# Tuning a nanobody against a bacterial Dabb family protein

The target, a bacterial Dabb family protein: MIRHIVSFQLLASDPAQRRAHSRELRDRLANLRDVDPGVADLEVFFDLGEDEKHWPVILVSTFSDREALERYQIHPRHRKVVAWMNDGVVAERVAVDYLLTPNIATI

The starting nanobody, numbered sequentially along its chain: EVQLQESGGGLVQAGGSLRLSCAASGRTSSIAAMGWFRQAPGKEREFVAEIIWSNGNTYYADSVKGRFTISRDNAKNTVYLQMNSLKPEDTAVYYCAAKVRRRGGIDYWGQGTQVTVSS

Predicted starting complex, target first:
């Protein structure tokens, strides 16, 4: 399984607009949960807002394999969310992909 | 390496109008948003208005909606704040601000211009 984590920085300066964009980003990303059967988990969380160096929104998702992650990323609904992000909402994003080690019980 | 120069502040009576200007110079191609903040004595700096460079979207603090309008002149890298129906509560130092892409906070500030609204 592959874990896909993305942190998002927002562009707007208005605190009310930042909260609105955070909620909409969460909702749009959460709607991608069913675009492929290989999406094992997909959750969006908000930063506590206590440190100005922290980024406000994080996506934590898990995919069955590399092919599932690739299908998710090229999916038309995902591309539509990215287009919305790039239109004055998200200032920057950084991502990490890593392999999950299954918790295998010893016989 | 972006410089911001504000102008247009002053003294005005309640109900009056002022127009602030902010000209950006230097490496302006990286600007993603410009806007205005204000700071009254003894208070924290607060958001007033912002314009997003890529799509022209504008955002306003609730306290100024319907009275203030932010606009831009693309050819001059200049933003304007039209302030109508001014109130004594609008008295503050007004700061121009610019964001570049890849950052979340305000990257550049102007020196500030005083706006004083007399009752």
């Amino acid at each position: 399984m592959i874990r896909h984590i993305v942190s998002f920085q927002l562009l707007a300066s208005d605190p009310a607009q930042r909260r609105a964009h955070s909620r909409e980003l969460r909702d749009r990303l959460a709607n991608l949960r069913d675009v492929d059967p290989g999406v094992a988990d997909l959750e969006v969380f908000f930063d506590l807002g206590e440190d100005e160096k922290h980024w406000p929104v994080i996506l934590v998702s898990t995919f069955s394999d590399r092919e599932a992650l690739e299908r998710y990323q090229i999916h038309p609904r995902h591309r539509k969310v990215v287009a919305w992000m790039n239109d004055g909402v998200v200032a920057e994003r950084v991502a990490v992909d890593y392999l999950l080690t299954p918790n295998i019980a010893t016989i | 390496e972006v410089q911001l120069q504000e102008s247009g502040g002053g003294l005005v009576q309640a109900g009056g109008s002022l127009r602030l200007s902010c000209a950006a110079s230097g490496r302006t191609s990286s600007i993603a948003a410009m806007g205005w903040f204000r700071q009254a004595p003894g208070k924290e700096r607060e958001f007033v208005a912002e314009i997003i460079w890529s799509n022209g979207n504008t955002y306003y603090a609730d306290s100024v909606k319907g009275r203030f309008t932010i606009s831009r002149d693309n050819a001059k890298n200049t933003v304007y704040l039209q302030m109508n129906s001014l109130k004594p509560e609008d008295t503050a130092v007004y700061y121009c601000a610019a964001k570049v892409r890849r950052r979340g906070g305000i990257d550049y500030w102007g020196q500030g211009t005083q706006v004083t609204v007399s009752s």

All structures and binding effects here were computed rather than measured, and they could be mistaken.

## Trial 1: R103G

Arg103, in the nanobody's CDR3 loop, only grazed the target's Gln9 and Ala91. Predicted affinity after R103G: essentially unchanged. Glycine brushed the same residues plus Glu92, suggesting that the long side chain contributed little. The starting sequence remained the working design.

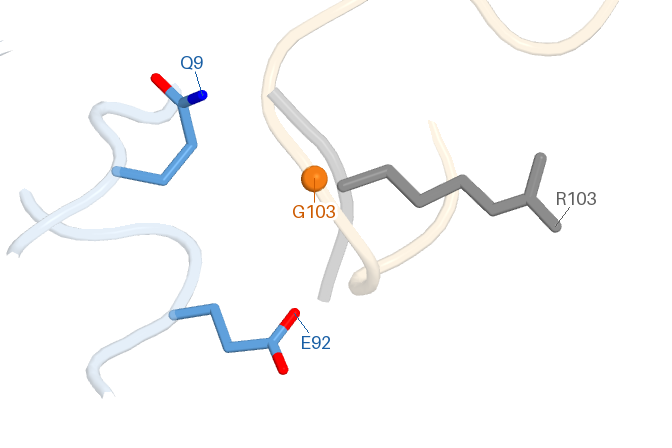
R103G near target Gln9 and Glu92, with the old side chain in gray, the new in orange and target residues in blue. Only one of the repeated predictions is pictured each time, with dashes for its possible hydrogen bonds; the text follows the consensus of the predictions, so the two can differ.

## Trial 2: N55K

Asn55 in CDR2 hydrogen-bonded to the target's Asp87, including its backbone. Our model estimated that N55K sharply diminished binding. No reliable bound arrangement emerged, and the replacement was dropped. Lysine might seem a natural partner for aspartate, but it probably could not reproduce the short amide's hydrogen-bond geometry.

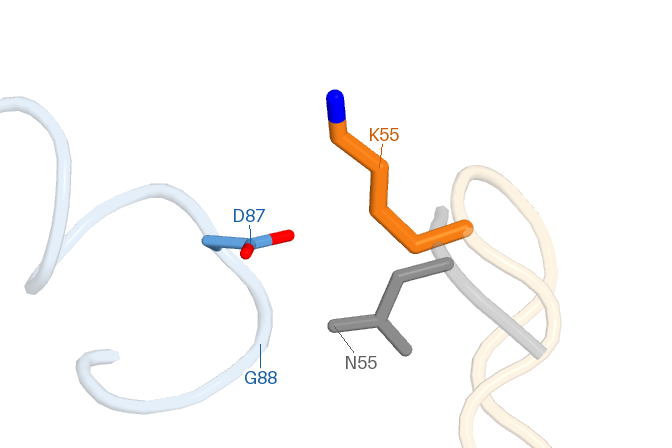
N55K beside target Asp87 and Gly88.

## Trial 3: R102K

Arg102 in CDR3 rested against the target's Glu92. Predicted affinity following R102K turned out about the same. Lysine kept the charge but made only faint contact with Glu92, so close packing there seemed dispensable. Arginine stayed.

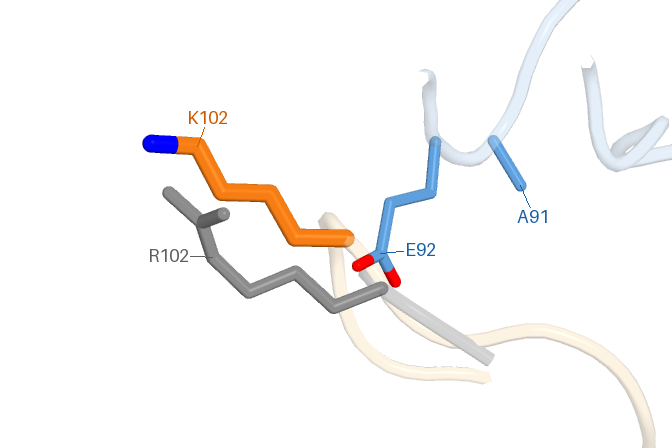
R102K beside target Ala91 and Glu92.

## Trial 4: D107K

Asp107 in CDR3 had no consistent contact with the target. Predicted affinity after D107K: greatly improved, making this the working design.

Lys107 itself only skimmed the target's Ser13, but its surroundings changed. Nanobody Ala33 now packed on target Leu11, and the backbone of nanobody Arg103 hydrogen-bonded to target Glu92. Nanobody Lys99 traded its hydrogen bond with target Ser13 for one with the Leu10 backbone. The benefit may have been indirect, through a reseated CDR3 or a better charge match with this acidic patch.

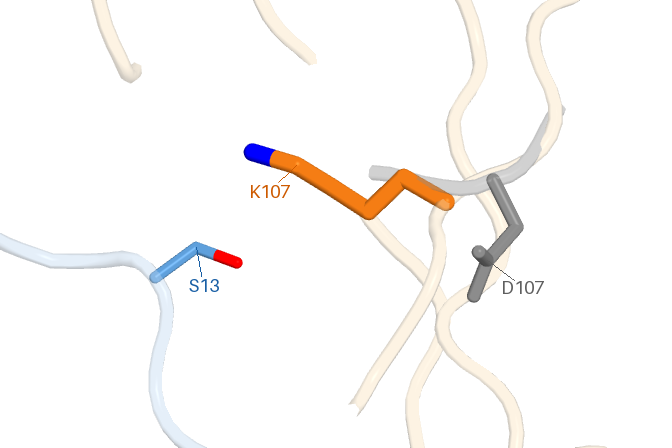
D107K near target Ser13.

## Trial 5: I52L and W53A

In CDR2, Ile52 packed on the target's Leu11, while Trp53 made no lasting target contact. Our model estimated that I52L with W53A severely diminished binding. The variant could not be placed with confidence and was discarded. Either altered packing at Leu11 or the loss of a tryptophan supporting the loop could have been responsible.

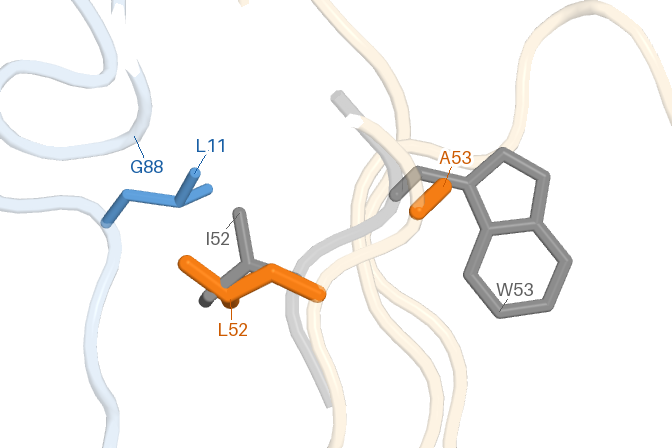
I52L and W53A with target Leu11 and Gly88.

## Trial 6: E50S

Glu50 in CDR2 lay against the target's Ala12 and Ser13 and hydrogen-bonded to Ser13, backbone included. Predicted affinity following E50S turned out far lower. No dependable complex was found, so glutamate stayed. Serine is uncharged and was probably too short to reach this target loop.

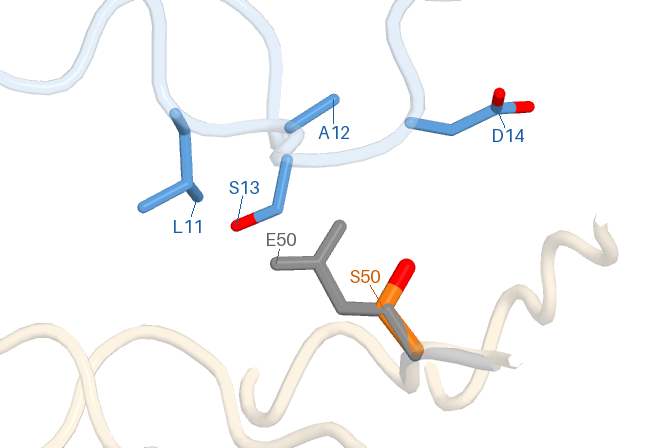
E50S laid onto the earlier design's pose, with target Leu11, Ala12, Ser13 and Asp14.

## Trial 7: K99R and R102G

Lys99 in CDR3 packed on the target's Leu11 and hydrogen-bonded to the Leu10 and Leu11 backbone, close to the target's like-charged Arg18. Nanobody Arg102 lightly touched target Ala91 and Glu92. Predicted affinity after K99R and R102G: greatly reduced.

Arg99 kept the Leu11 contacts but lost the Leu10 bond, while the Gly102 backbone bonded to Glu92. Nanobody Asn55 also lost a hydrogen bond to target Asp87, and nanobody Tyr59 left target Ala12. Arginine may have fitted poorly, or glycine may have loosened the loop. Neither was kept.

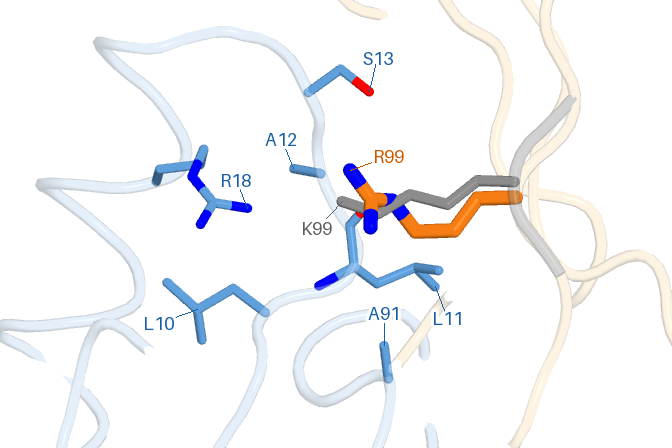
K99R among target Leu10, Leu11, Ala12, Ser13, Arg18 and Ala91.

## Trial 8: A32G and R101L

Ala32 in CDR1 packed on the target's Leu11, and Arg101 in CDR3 just reached the target's Ala91. Our model estimated that A32G with R101L boosted binding, and both entered the working design.

Gly32 kept only a light touch on Leu11, while Leu101 now packed against it. Covering an exposed leucine with another hydrophobic side chain is a plausible gain, perhaps with glycine making room, but neither replacement was tested alone.

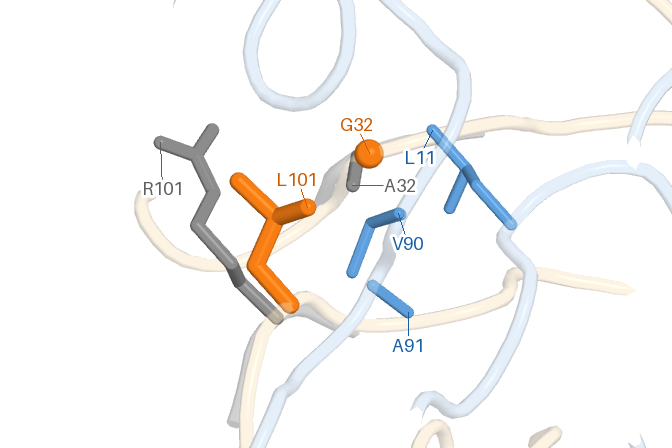
R101L and A32G with target Leu11, Val90 and Ala91.

## Trial 9: S54R

Ser54 in CDR2 hydrogen-bonded to the target's Asp87 and Gly88 backbone. Predicted affinity following S54R turned out much the same. Arginine formed a salt bridge with Asp87, which perhaps only made up for serine's lost bonds, since water competes strongly for surface charges. The replacement was not adopted.

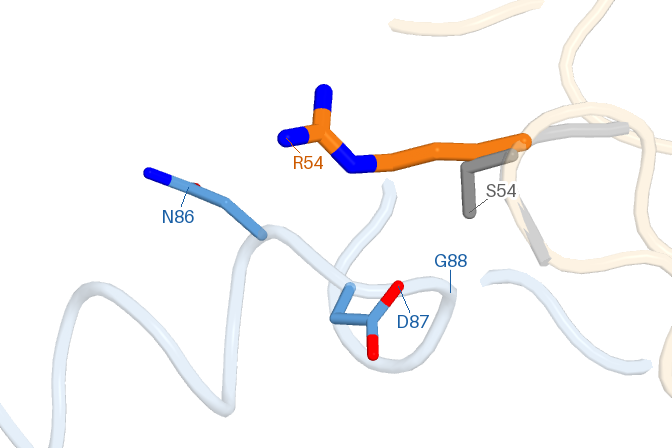
S54R near target Asn86, Asp87 and Gly88.

## Trial 10: E50D and S54P

Nanobody Glu50 packed on the target's Ala12 and Ser13 and bonded to the Ser13 and Asp14 backbone. Nanobody Ser54 bonded to target Asp87 and Gly88. Predicted affinity after E50D and S54P: reduced.

Asp50 retained only the Ser13 backbone bond. Pro54 packed on Gly88, as did nanobody Ile52, which left target Leu11. Hydrogen bonds from nanobody Asn55 to target Asp87 and from nanobody Lys99 to the Leu11 backbone also disappeared. The shorter acid, the rigid proline or both may have shifted the fit, and the pair was dropped.

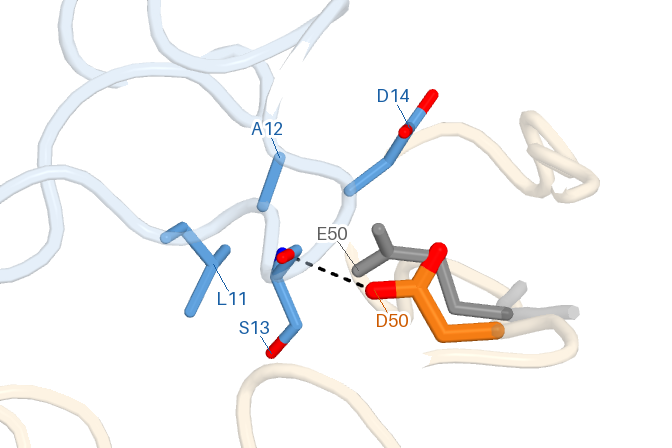
E50D beside target Leu11, Ala12, Ser13 and Asp14.

## Trial 11: A33M and Y59T

Ala33 in CDR1 touched the target's Leu11, and Tyr59 in CDR2 lay across its Ala12, Asp14 and Gln17. Our model estimated that A33M with Y59T strongly diminished binding.

Met33 still met Leu11 and nanobody Leu101 gained target Ala91, but Thr59 reached only Asp14. The framework's Phe37 and Phe47 lost target Ser13 and Pro15, respectively. Crowding by methionine or loss of the broad aromatic ring could explain this. Both were set aside.

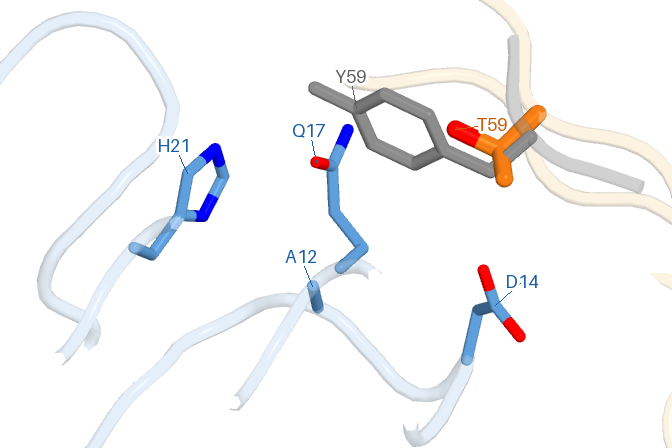
Y59T near target Ala12, Asp14, Gln17 and His21.

## Trial 12: I52L

Nanobody Ile52, which packed on the target's Leu11, was replaced on its own. Predicted affinity following I52L turned out lower. Leucine kept Leu11 and added target Gly88, so the contacts did not explain the decline. Isoleucine, whose branching may suit the site better, stayed.

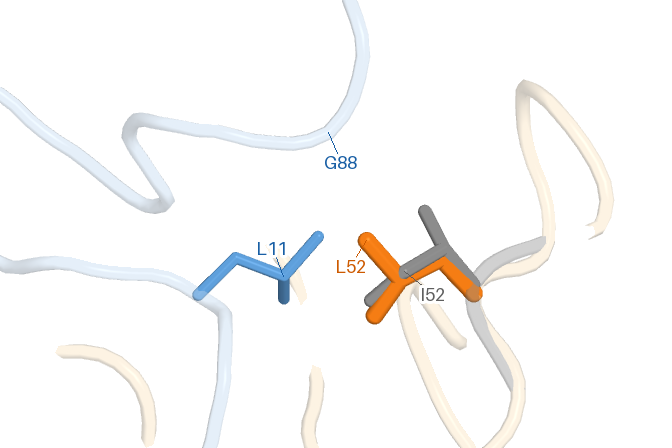
I52L with target Leu11 and Gly88.

## Trial 13: I52L and R102Y

Nanobody Ile52 sat against target Leu11, and nanobody Arg102 made a backbone-to-backbone hydrogen bond with target Ala91. Predicted affinity after I52L and R102Y: reduced.

Leu52 again touched Leu11 and Gly88, while Tyr102 preserved the backbone bond and packed on target Glu92. The result resembled I52L alone, suggesting that tyrosine offered no rescue. Neither was carried forward.

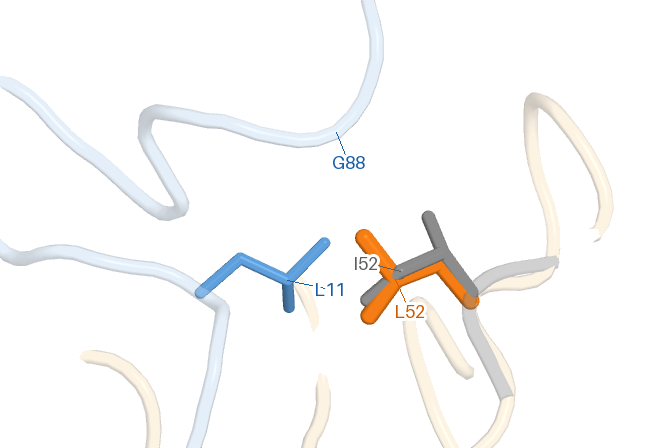
I52L, from the paired variant, with target Leu11 and Gly88.

## Trial 14: Y59I and L101I

Nanobody Tyr59 covered the target's Ala12, Asp14 and Gln17, and nanobody Leu101 packed on its Leu11. Our model estimated that Y59I with L101I greatly diminished binding.

Ile101 still touched Leu11, but Ile59 lost Ala12, and nanobody Phe47 lost target Pro15. Those contacts had also vanished in trial 11, which cast suspicion on removing the tyrosine, although it was never replaced alone. The working design stood.

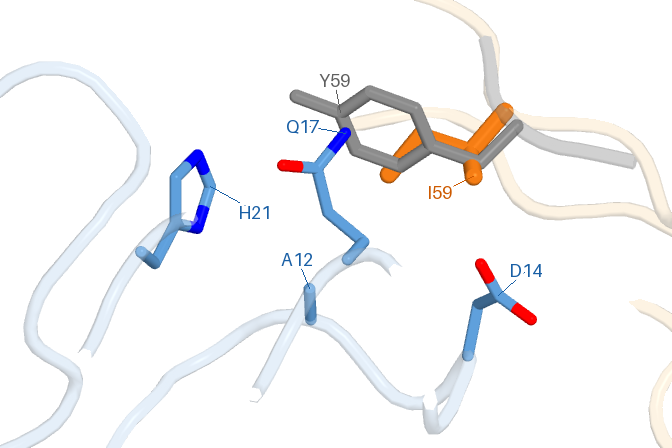
Y59I near target Ala12, Asp14, Gln17 and His21.

## Trial 15: G104I

The backbone of Gly104 in CDR3 hydrogen-bonded to the target's Gln9 and Glu92. Predicted affinity following G104I turned out far lower.

Isoleucine packed on target Trp55 and kept the Glu92 bond, but lost Gln9. Nanobody Lys99 swapped its bond to the target's Leu10 backbone for bonds to Ala12 and Ser13. The bulky side chain probably distorted a loop shape that glycine allowed, so glycine stayed.

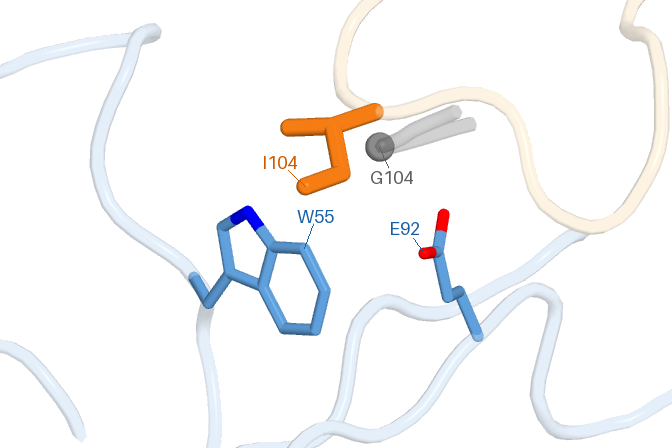
G104I with target Trp55 and Glu92.

## Trial 16: S54I

Nanobody Ser54 was hydrogen-bonded to the target's Asp87 and Gly88 backbone. Predicted affinity after S54I: improved, and the replacement joined the working design.

Isoleucine gave up those bonds and packed against Asp87. Since arginine's salt bridge had brought no gain, close nonpolar contact may have mattered more here than polar pairing.

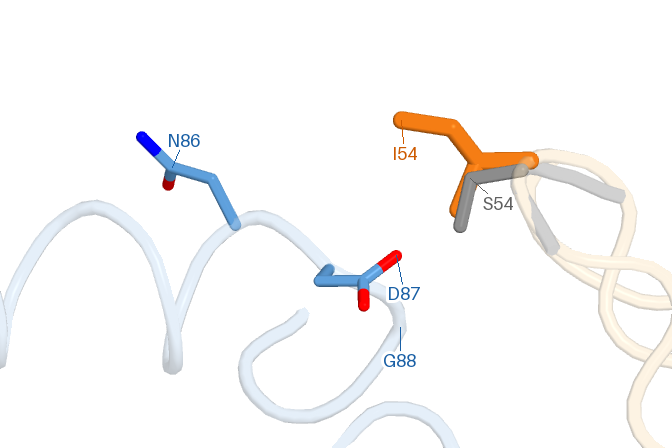
S54I near target Asn86, Asp87 and Gly88.

## Trial 17: G104I

With Ile54 in place, the backbone of nanobody Gly104 bonded to the target's Glu92. Our model estimated that G104I again sharply diminished binding.

Isoleucine kept that bond and packed on target Trp55 and Glu92, but nanobody Lys99 once more moved its backbone partner from target Leu10 to Ala12. The added packing apparently could not pay for disturbing CDR3, and glycine was retained.

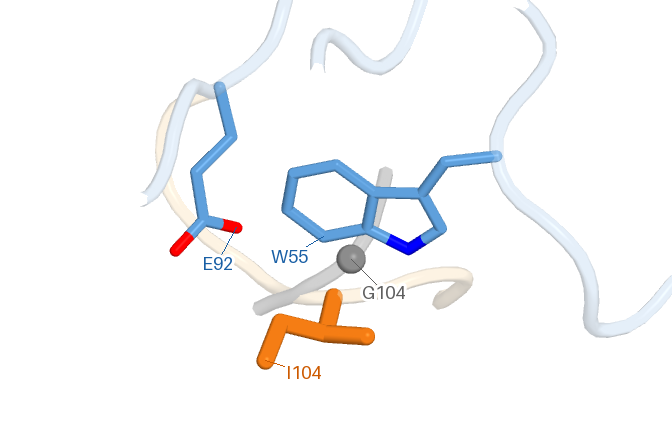
G104I in the Ile54 design, with target Trp55 and Glu92.

## Trial 18: R102H

Nanobody Arg102 held the target's Ala91 through a hydrogen bond between their backbones. Predicted affinity following R102H turned out about the same. Histidine preserved the bond, as expected for an interaction that needs no particular side chain. Arginine stayed.

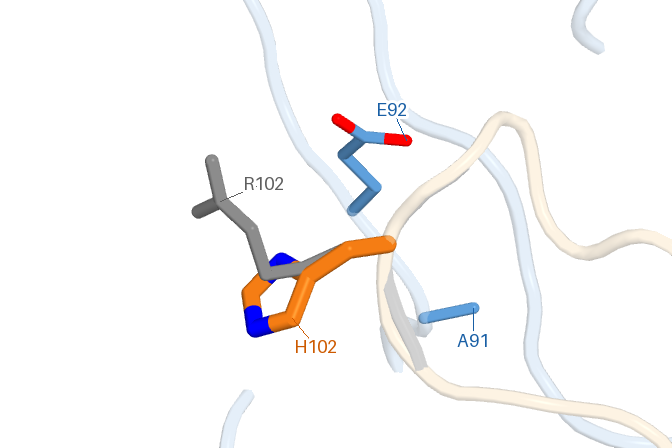
R102H beside target Ala91 and Glu92.

## The best design and what this target wants

The best design came from trial 16 and carried A32G, S54I, R101L and D107K. Its interface was modelled with confidence, and it was predicted to bind far better than the starting nanobody.

Its sequence: EVQLQESGGGLVQAGGSLRLSCAASGRTSSIGAMGWFRQAPGKEREFVAEIIWINGNTYYADSVKGRFTISRDNAKNTVYLQMNSLKPEDTAVYYCAAKVLRRGGIKYWGQGTQVTVSS

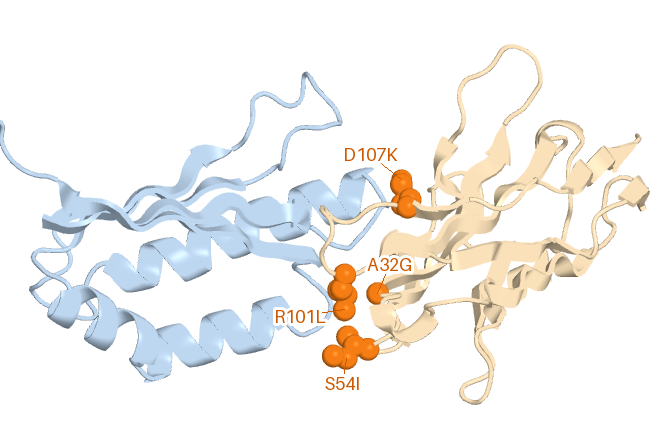
The final complex, with the target in pale blue, the nanobody in pale orange and side chains that differ from the start as orange spheres.

The predictions favored a hydrophobic surround for the target's Leu11, supplied by nanobody Ala33, Ile52 and Leu101, with Gly32 alongside. The target loop there also called for polar side chains of the right reach: nanobody Lys99 for the Leu10 and Leu11 backbone, and Glu50 for the Ser13 and Asp14 backbone. The nanobody's aromatic Phe37, Phe47 and Tyr59 covered the target from Ala12 to Pro15, plus Gln17.

At the target's Asp87, the favored pairing was nanobody Asn55 for hydrogen bonding and Ile54 for packing. Along target Ala91 and Glu92, the nanobody bonded through its backbone at positions 102 to 104. Position 102 tolerated lysine or histidine and 103 tolerated glycine, whereas 104 preferred to remain glycine. At the rim, lysine at 107 was strongly favored over aspartate.

The predictions argued against serine at nanobody position 50, leucine at 52, lysine at 55 and isoleucine at 104. On the weaker evidence of paired replacements, they also discouraged changing Tyr59 or Lys99. An added contact was no guarantee of better predicted binding, especially when the established ones shifted with it.